Q: The target is 40S ribosomal protein S12: MADDEPVETEEQPQVPAEGGVMDLNSALKQALKKALIHDGVARGVREAVKALDRRQAHLCILAQDCDSAEYVRLVEALAQESGIKIVKVPDGKTLGEWVGLCKLDREGKPRKVVKCSCAVIKDWGEQSEAKNFLSEQLASS

The starting minibinder is: GPLTEAERELFRSLLRRIRRNPTLETVREAYEEAVASGNPFLALLFGTLLEMARRDLEKAMVVANYMLRAAEAEEARRRAQ

Predicted starting complex, target first:
Amino acid sequence: MADDEPVETEEQPQVPAEGGVMDLNSALKQALKKALIHDGVARGVREAVKALDRRQAHLCILAQDCDSAEYVRLVEALAQESGIKIVKVPDGKTLGEWVGLCKLDREGKPRKVVKCSCAVIKDWGEQSEAKNFLSEQLASS
Amino acid sequence: GPLTEAERELFRSLLRRIRRNPTLETVREAYEEAVASGNPFLALLFGTLLEMARRDLEKAMVVANYMLRAAEAEEARRRAQ
Repeated sequence: MADDEPVETEEQPQVPAEGGVMDLNSALKQALKKALIHDGVARGVREAVKALDRRQAHLCILAQDCDSAEYVRLVEALAQESGIKIVKVPDGKTLGEWVGLCKLDREGKPRKVVKCSCAVIKDWGEQSEAKNFLSEQLASS
Repeated sequence: GPLTEAERELFRSLLRRIRRNPTLETVREAYEEAVASGNPFLALLFGTLLEMARRDLEKAMVVANYMLRAAEAEEARRRAQ
């Protein structure tokens, strides 16, 4: 008999995968990694807008340094109309790295990162503490 | 950003035209003008709106109105500087 209250499967990710306190940026990084494995990330404004419009999105990530206010407004309008939450990240280089718009050197470090102003998770992939954390953080907004 | 002052004015003008006459034909005409401007960001914006309008005109009008309000607020801030 599986234990009856499998406490270790609680939806309280108190032990983040990166060995520290789970925070929003760490959760986003992990969730994007999981989604990428399943080809579940729309990368860049063109793909992101299509996913939002087609109601394929579960989460929208928008870089705070996007220099096109018009794109930001389009993304915001689509997310609001579709009931999709937007999480802001500090800059597009970081987002580009997280969604794999980069080359890896032989030590596995990112090089030649392409800036990404917007990304959308279409398929979370495998269950993760990061997804659970994000779901809880965004449910009250 | 990717739009010049003239292109931002065109953007607002096309959205105002859609607000005045909220039909699929008006959205299509706005898209054609956006393409004719030669700016691929404008073409993307109105192309997205057109695709949306073909499927759900009411949704497209909600999105267009949001974009127009935001664009007018941005322009007001620029003029106040």

A: All structures and binding outcomes here are computed predictions, not measurements.

Q: Does changing the binder's glutamate 9 to arginine and lysine 59 to arginine affect binding?

A: It doesn't appear to in the predictions, so the starting design stays the parent, the best design so far. Position 9 has no stable contact either way. Arg59 keeps lysine's salt bridges to target Asp53 and Glu81 and adds a hydrogen bond to Ser82.

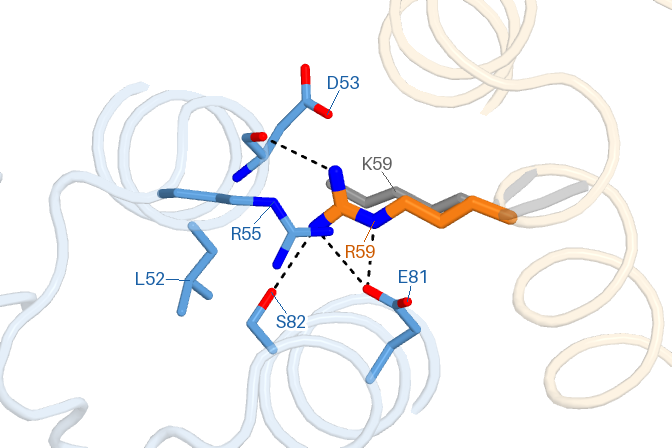
Lysine 59 (old, gray) to arginine (new, orange), with target residues including Asp53, Glu81 and Ser82 in blue. The close-ups each come from a single predicted structure, whose polar contacts are dashed; a bond that most other predictions lack is treated as absent in the text.

Q: True or false: with leucine 45 to histidine, the binder no longer binds as well as the parent.

A: True, it is predicted to bind less well. Leu45, on helix 3, rests against target Glu70, Tyr71 and Leu74, while the variant cannot be placed reliably. A polar ring probably suits this largely nonpolar contact poorly. Leucine stays.

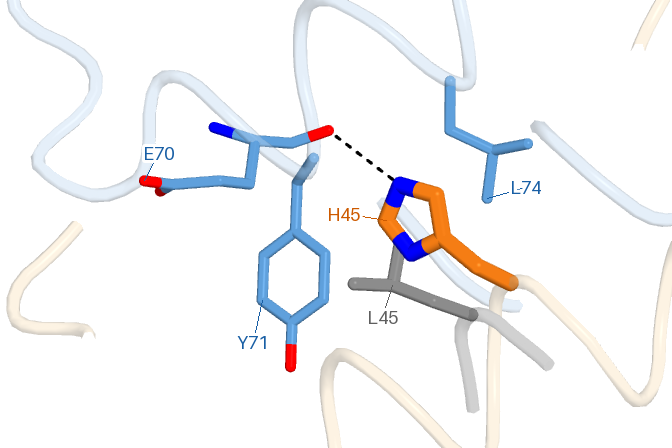
Leucine 45 to histidine, beside target Glu70, Tyr71 and Leu74.

Q: Do leucine 3 to asparagine and methionine 52 to phenylalanine together improve or spoil binding?

A: They are predicted to do neither. Asn3 hydrogen-bonds to target Glu70, which leucine simply touches, and Phe52 keeps methionine's contact with target Leu78 while also reaching Asp53. Binder Tyr66 loses a hydrogen bond to target Glu76, perhaps offsetting these gains. Neither change is kept.

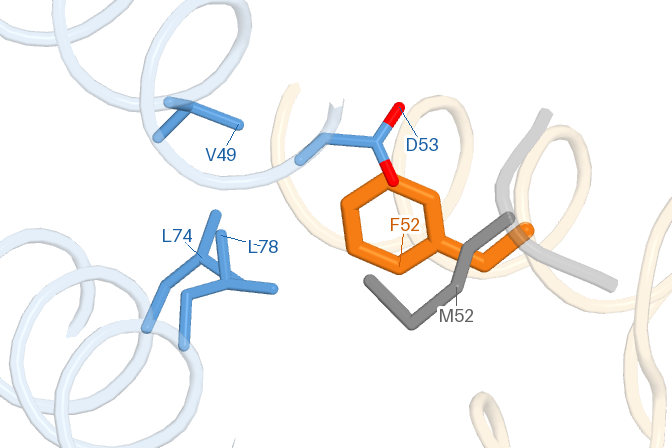
Methionine 52 to phenylalanine, with target Val49, Asp53, Leu74 and Leu78.

Q: Would you expect proline 40 to valine, with alanine 70 to leucine, to loosen the binder's hold?

A: No, the modelled hold is unchanged, and so is the parent. Position 40 has no lasting contact. Leu70 extends alanine's contact with target Arg73 to Glu76, but the binder's helix 3 loses contacts with target Arg46 and Val49.

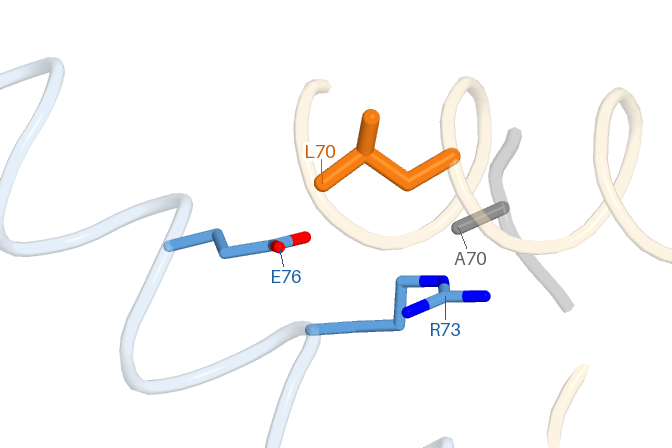
Alanine 70 to leucine, near target Arg73 and Glu76.

Q: Claim: the valine 63 to tryptophan variant and the parent bind about equally. True or false?

A: False; predicted binding is far worse. Val63, on helix 4, sits against target Ala77, and the variant has no dependable pose. Tryptophan is probably too bulky for such closely packed helices, so valine stays.

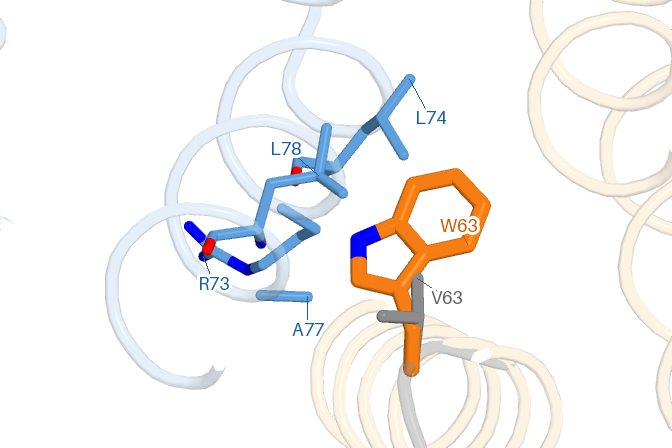
Valine 63 to tryptophan, overlaid on the parent's pose, with target Arg73, Leu74, Ala77 and Leu78.

Q: True or false: arginine 8 to proline plus phenylalanine 41 to aspartate would outperform the parent.

A: True, it is predicted to bind better, and it becomes the parent. Pro8 gives up arginine's faint contact with target Glu70, and Asp41 touches target Tyr71 as phenylalanine does. Binder Val63 shifts from target Ala77 to Glu81. This step alone cannot credit either change.

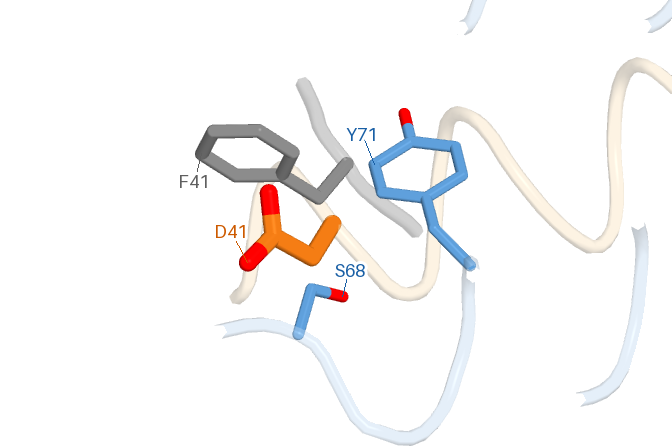
Phenylalanine 41 to aspartate, beside target Ser68 and Tyr71.

Q: Tell me whether returning aspartate 41 to phenylalanine affects binding.

A: It seems to: predicted binding weakens. Aspartate is therefore preferred in this parent and stays. Both side chains lie against target Tyr71, so the contacts don't explain the difference.

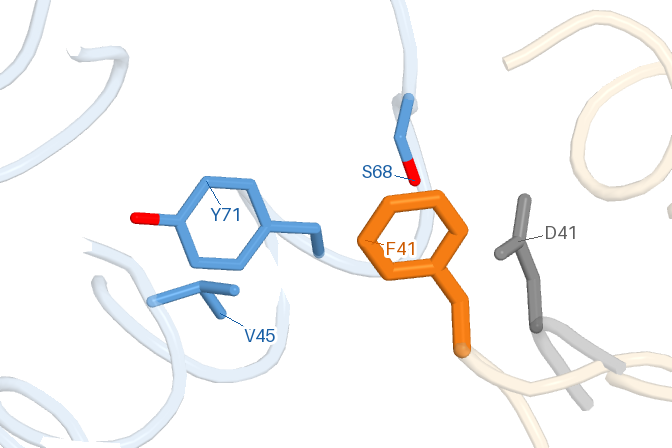
Aspartate 41 to phenylalanine, with target Val45, Ser68 and Tyr71.

Q: True or false: combining aspartate 41 to phenylalanine with lysine 59 to arginine leaves binding weaker than the parent's.

A: False; modelled binding is better, and both changes carry forward. Phe41 now reaches target Ser68 and Glu70 as well as Tyr71. Where this parent's lysine forms a salt bridge only to target Asp53, Arg59 bridges Asp53 and Glu81 and adds hydrogen bonds to Ser82 and the Leu52 backbone.

Only Arg59 separates this variant from the previous step's, so it earns the credit, probably because its broad charged tip engages several partners at once. Context matters, though: the first step, with Arg9 and without Pro8, shows no gain.

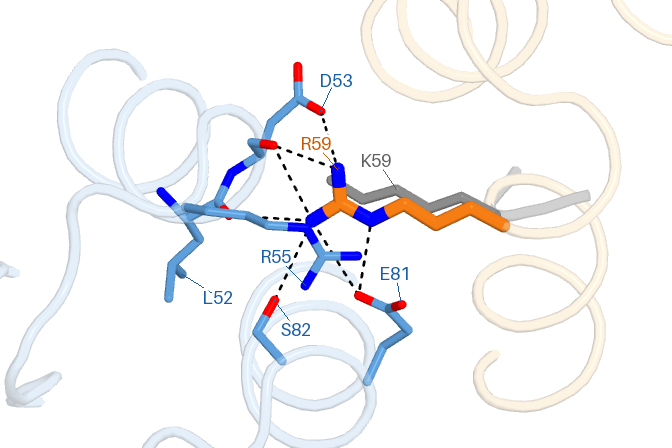
Lysine 59 to arginine, among target Leu52, Asp53, Arg55, Glu81 and Ser82.

Q: Does leucine 3 to tyrosine, with arginine 59 to aspartate, tend to improve or spoil binding?

A: It spoils predicted binding badly, and the parent stands. Leu3 touches target Asp67 and Arg59 links target Asp53 and Glu81, whereas the variant's placement is uncertain. Those last two acids would plausibly repel Asp59, though Tyr3 may contribute.

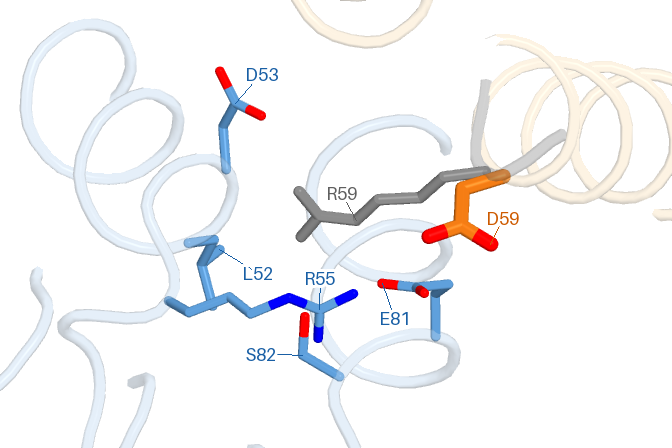
Arginine 59 to aspartate, overlaid on the parent's pose, near target Asp53, Arg55 and Glu81.

Q: Would you expect isoleucine 18 to leucine to loosen the hold?

A: No, the computed hold is about the same. Neither side chain at this helix 1 position consistently meets the target, and the parent keeps isoleucine.

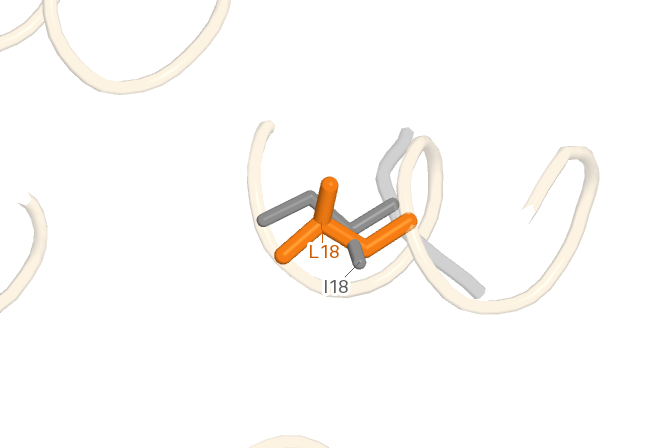
Isoleucine 18 to leucine, with no target residue near enough to show.

Q: Claim: the leucine 3 to phenylalanine variant and the parent bind about equally. True or false?

A: False; the variant is predicted to bind worse and is dropped. Phe3 loses leucine's contact with target Asp67, and a salt bridge from binder Glu74 to target Arg73 also disappears. The rigid ring may fit this spot less easily.

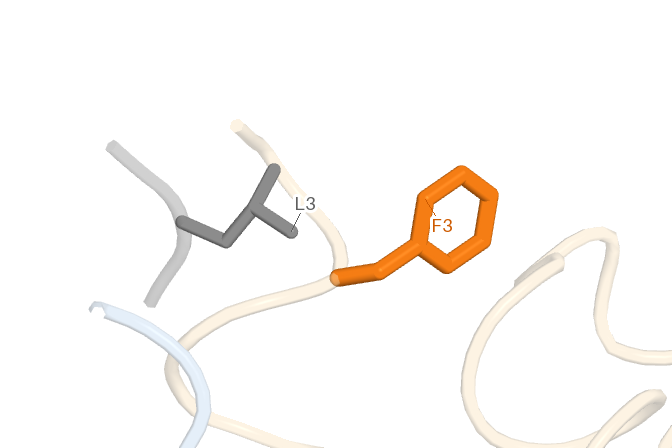
Leucine 3 to phenylalanine, with the parent overlaid on the new pose and no target residue in range.

Q: True or false: arginine 59 to alanine plus methionine 67 to glutamate would outperform the parent.

A: False, it is expected to underperform, so neither is kept. The binder sits differently, with Ala59 against target Arg46 and Lys50, away from arginine's acidic partners. Glu67 trades methionine's packing against target Arg73 and Leu74 for a salt bridge to Arg73. Either loss could matter.

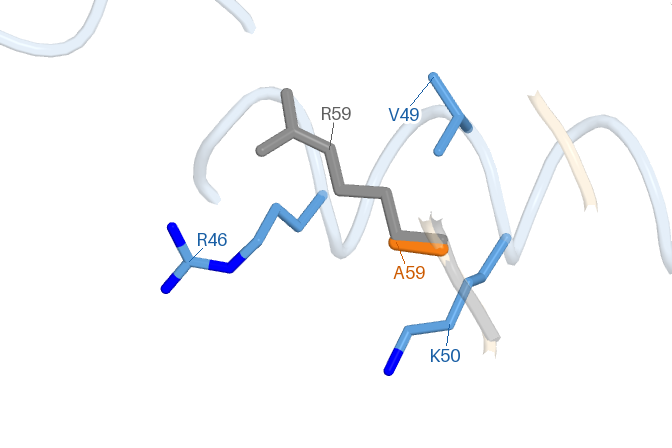
Arginine 59 to alanine, with the parent overlaid on the new pose, near target Arg46, Val49 and Lys50.

Q: Tell me whether valine 62 to leucine affects binding.

A: It seems to: modelled binding weakens, so valine stays. Both side chains touch target Glu81 from helix 4, and the contacts offer no clear reason.

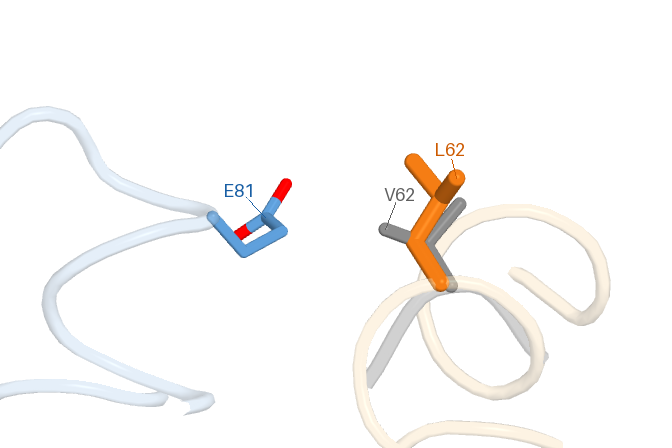
Valine 62 to leucine, beside target Glu81.

Q: True or false: with glutamate 51 to asparagine and arginine 59 to lysine, the binder no longer matches the parent.

A: True, it is predicted to bind far less well, and both are dropped. Asn51 removes a negative charge near target Asp53, which looks helpful. But the pose shifts, and of arginine's network Lys59 retains only the salt bridge to target Glu81. Lysine does reach Asp53 in earlier parents, so it may not be solely responsible.

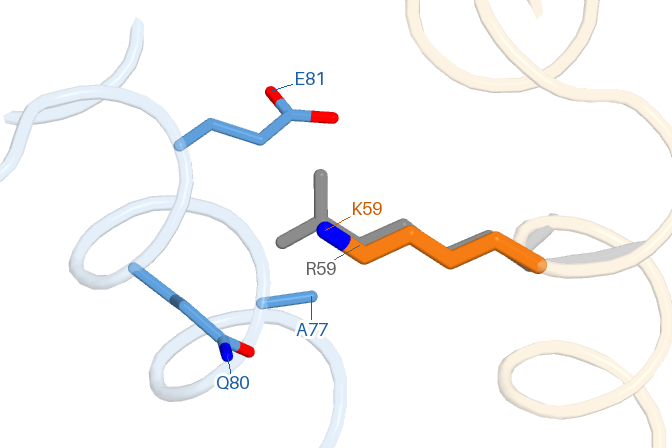
Arginine 59 to lysine, with the parent overlaid on the new pose, near target Ala77, Gln80 and Glu81.

Q: Does leucine 45 to valine tend to improve or spoil binding?

A: It improves predicted binding greatly, giving a new parent. Valine keeps leucine's contact with target Leu74 and releases Glu70, while binder Phe41 and Leu44 both gain contact with the target's own Val45. A shorter nonpolar side chain may let helix 3 settle more snugly.

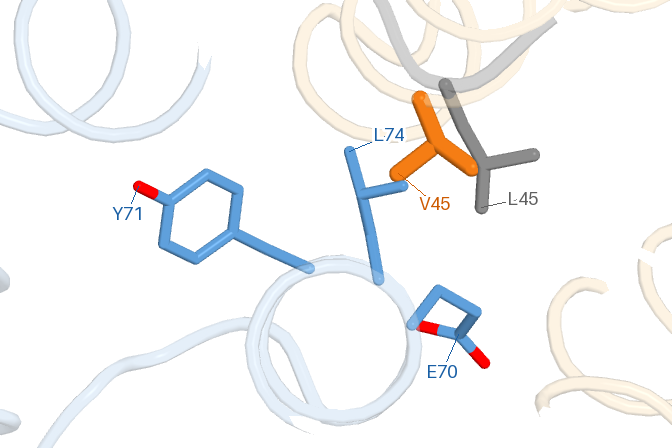
Leucine 45 to valine, beside target Glu70, Tyr71 and Leu74.

Q: Would you expect leucine 42 to valine, with arginine 59 to methionine, to loosen the hold?

A: Yes, the modelled hold loosens sharply, and the parent stands. Val42 loses leucine's contact with target Glu70, and in an altered pose Met59 lies against target Val49 and Tyr71. Uncharged methionine cannot replace arginine's salt bridges, a likely cause that this step doesn't isolate.

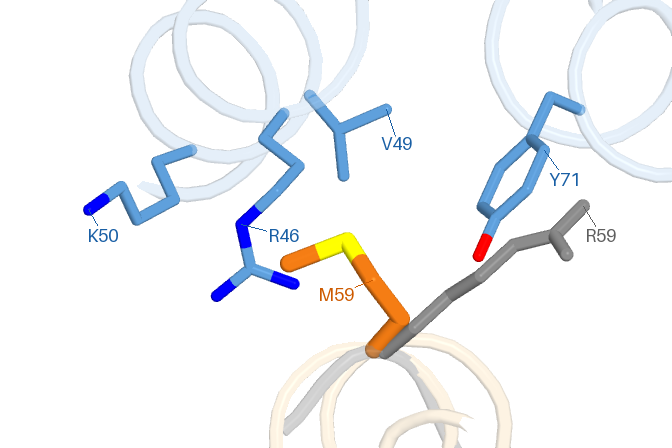
Arginine 59 to methionine, with the parent overlaid on the new pose, near target Val49 and Tyr71.

Q: Claim: a variant with alanine 70 to aspartate and glutamate 74 to tyrosine binds about as well as the parent. True or false?

A: True, they are predicted to bind about equally, so the parent stays. Asp70 leaves alanine's partner, target Arg73, and sits near the like-charged Glu76. Position 74 only grazes Arg73 either way. A new salt bridge from binder Glu5 to target Arg73 may compensate.

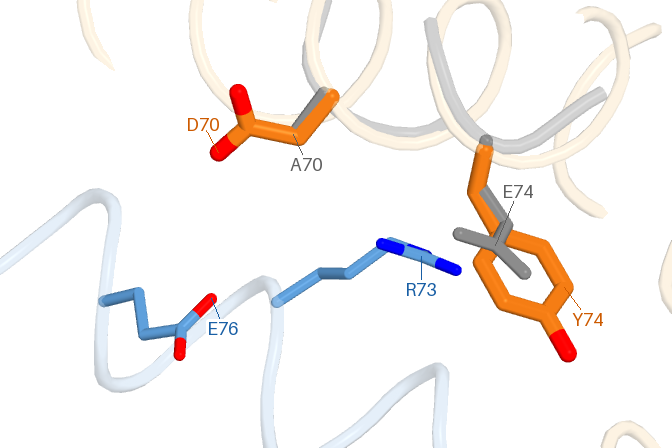
Alanine 70 to aspartate and glutamate 74 to tyrosine, near target Arg73 and Glu76.

Q: True or false: phenylalanine 11 to glutamine plus valine 45 to leucine would outperform the parent.

A: False, its predicted binding is far worse, and neither is kept. Gln11 swaps the ring's packing against target Glu70 and Arg73 for a hydrogen bond to Arg73. Leu45 only skims target Glu70 and Leu74, and binder Phe41 and Leu44 lose target Val45. That fits the earlier preference for valine, though glutamine's share is unknown.

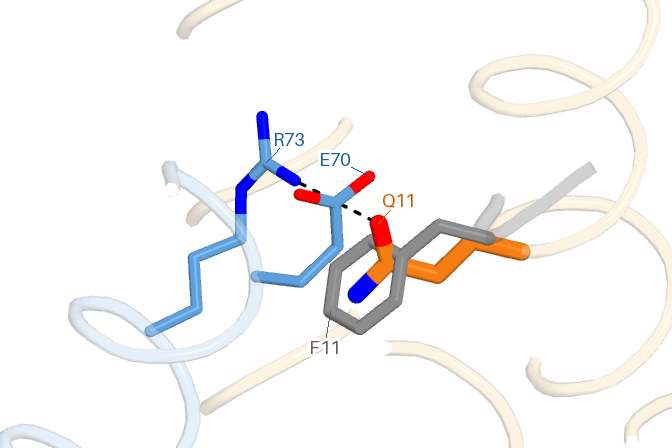
Phenylalanine 11 to glutamine, beside target Glu70 and Arg73.

Q: Which design is best overall?

A: It carries arginine 8 to proline, leucine 45 to valine and lysine 59 to arginine, and is predicted to bind far better than the start, with a confidently modelled interface: GPLTEAEPELFRSLLRRIRRNPTLETVREAYEEAVASGNPFLALVFGTLLEMARRDLERAMVVANYMLRAAEAEEARRRAQ

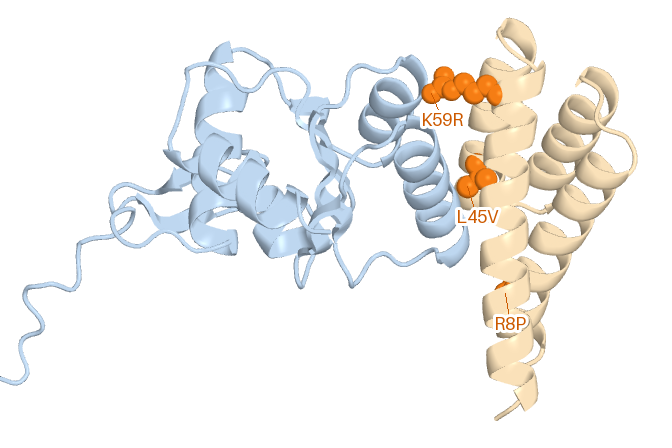
The final complex, with the target pale blue, the binder pale orange and side chains that differ from the start as orange spheres.

Q: What does this target want from a binder?

A: The predictions favor close nonpolar packing from binder helices 3 and 4, anchored by arginine at 59 between target Asp53 and Glu81. They prefer compact valine at 45 against target Leu74, with binder Phe41 and Leu44 covering target Val45 and Tyr71, although aspartate is better at 41 in one background. Binder Val63 and Tyr66 lie along the target helix around Glu81, and binder Phe11 and Met67 meet target Arg73.

They disfavor histidine or leucine at 45, and larger side chains such as phenylalanine at 3, leucine at 62 and especially tryptophan at 63. Every variant that gives up Arg59 also fares worse, though each carries a second change.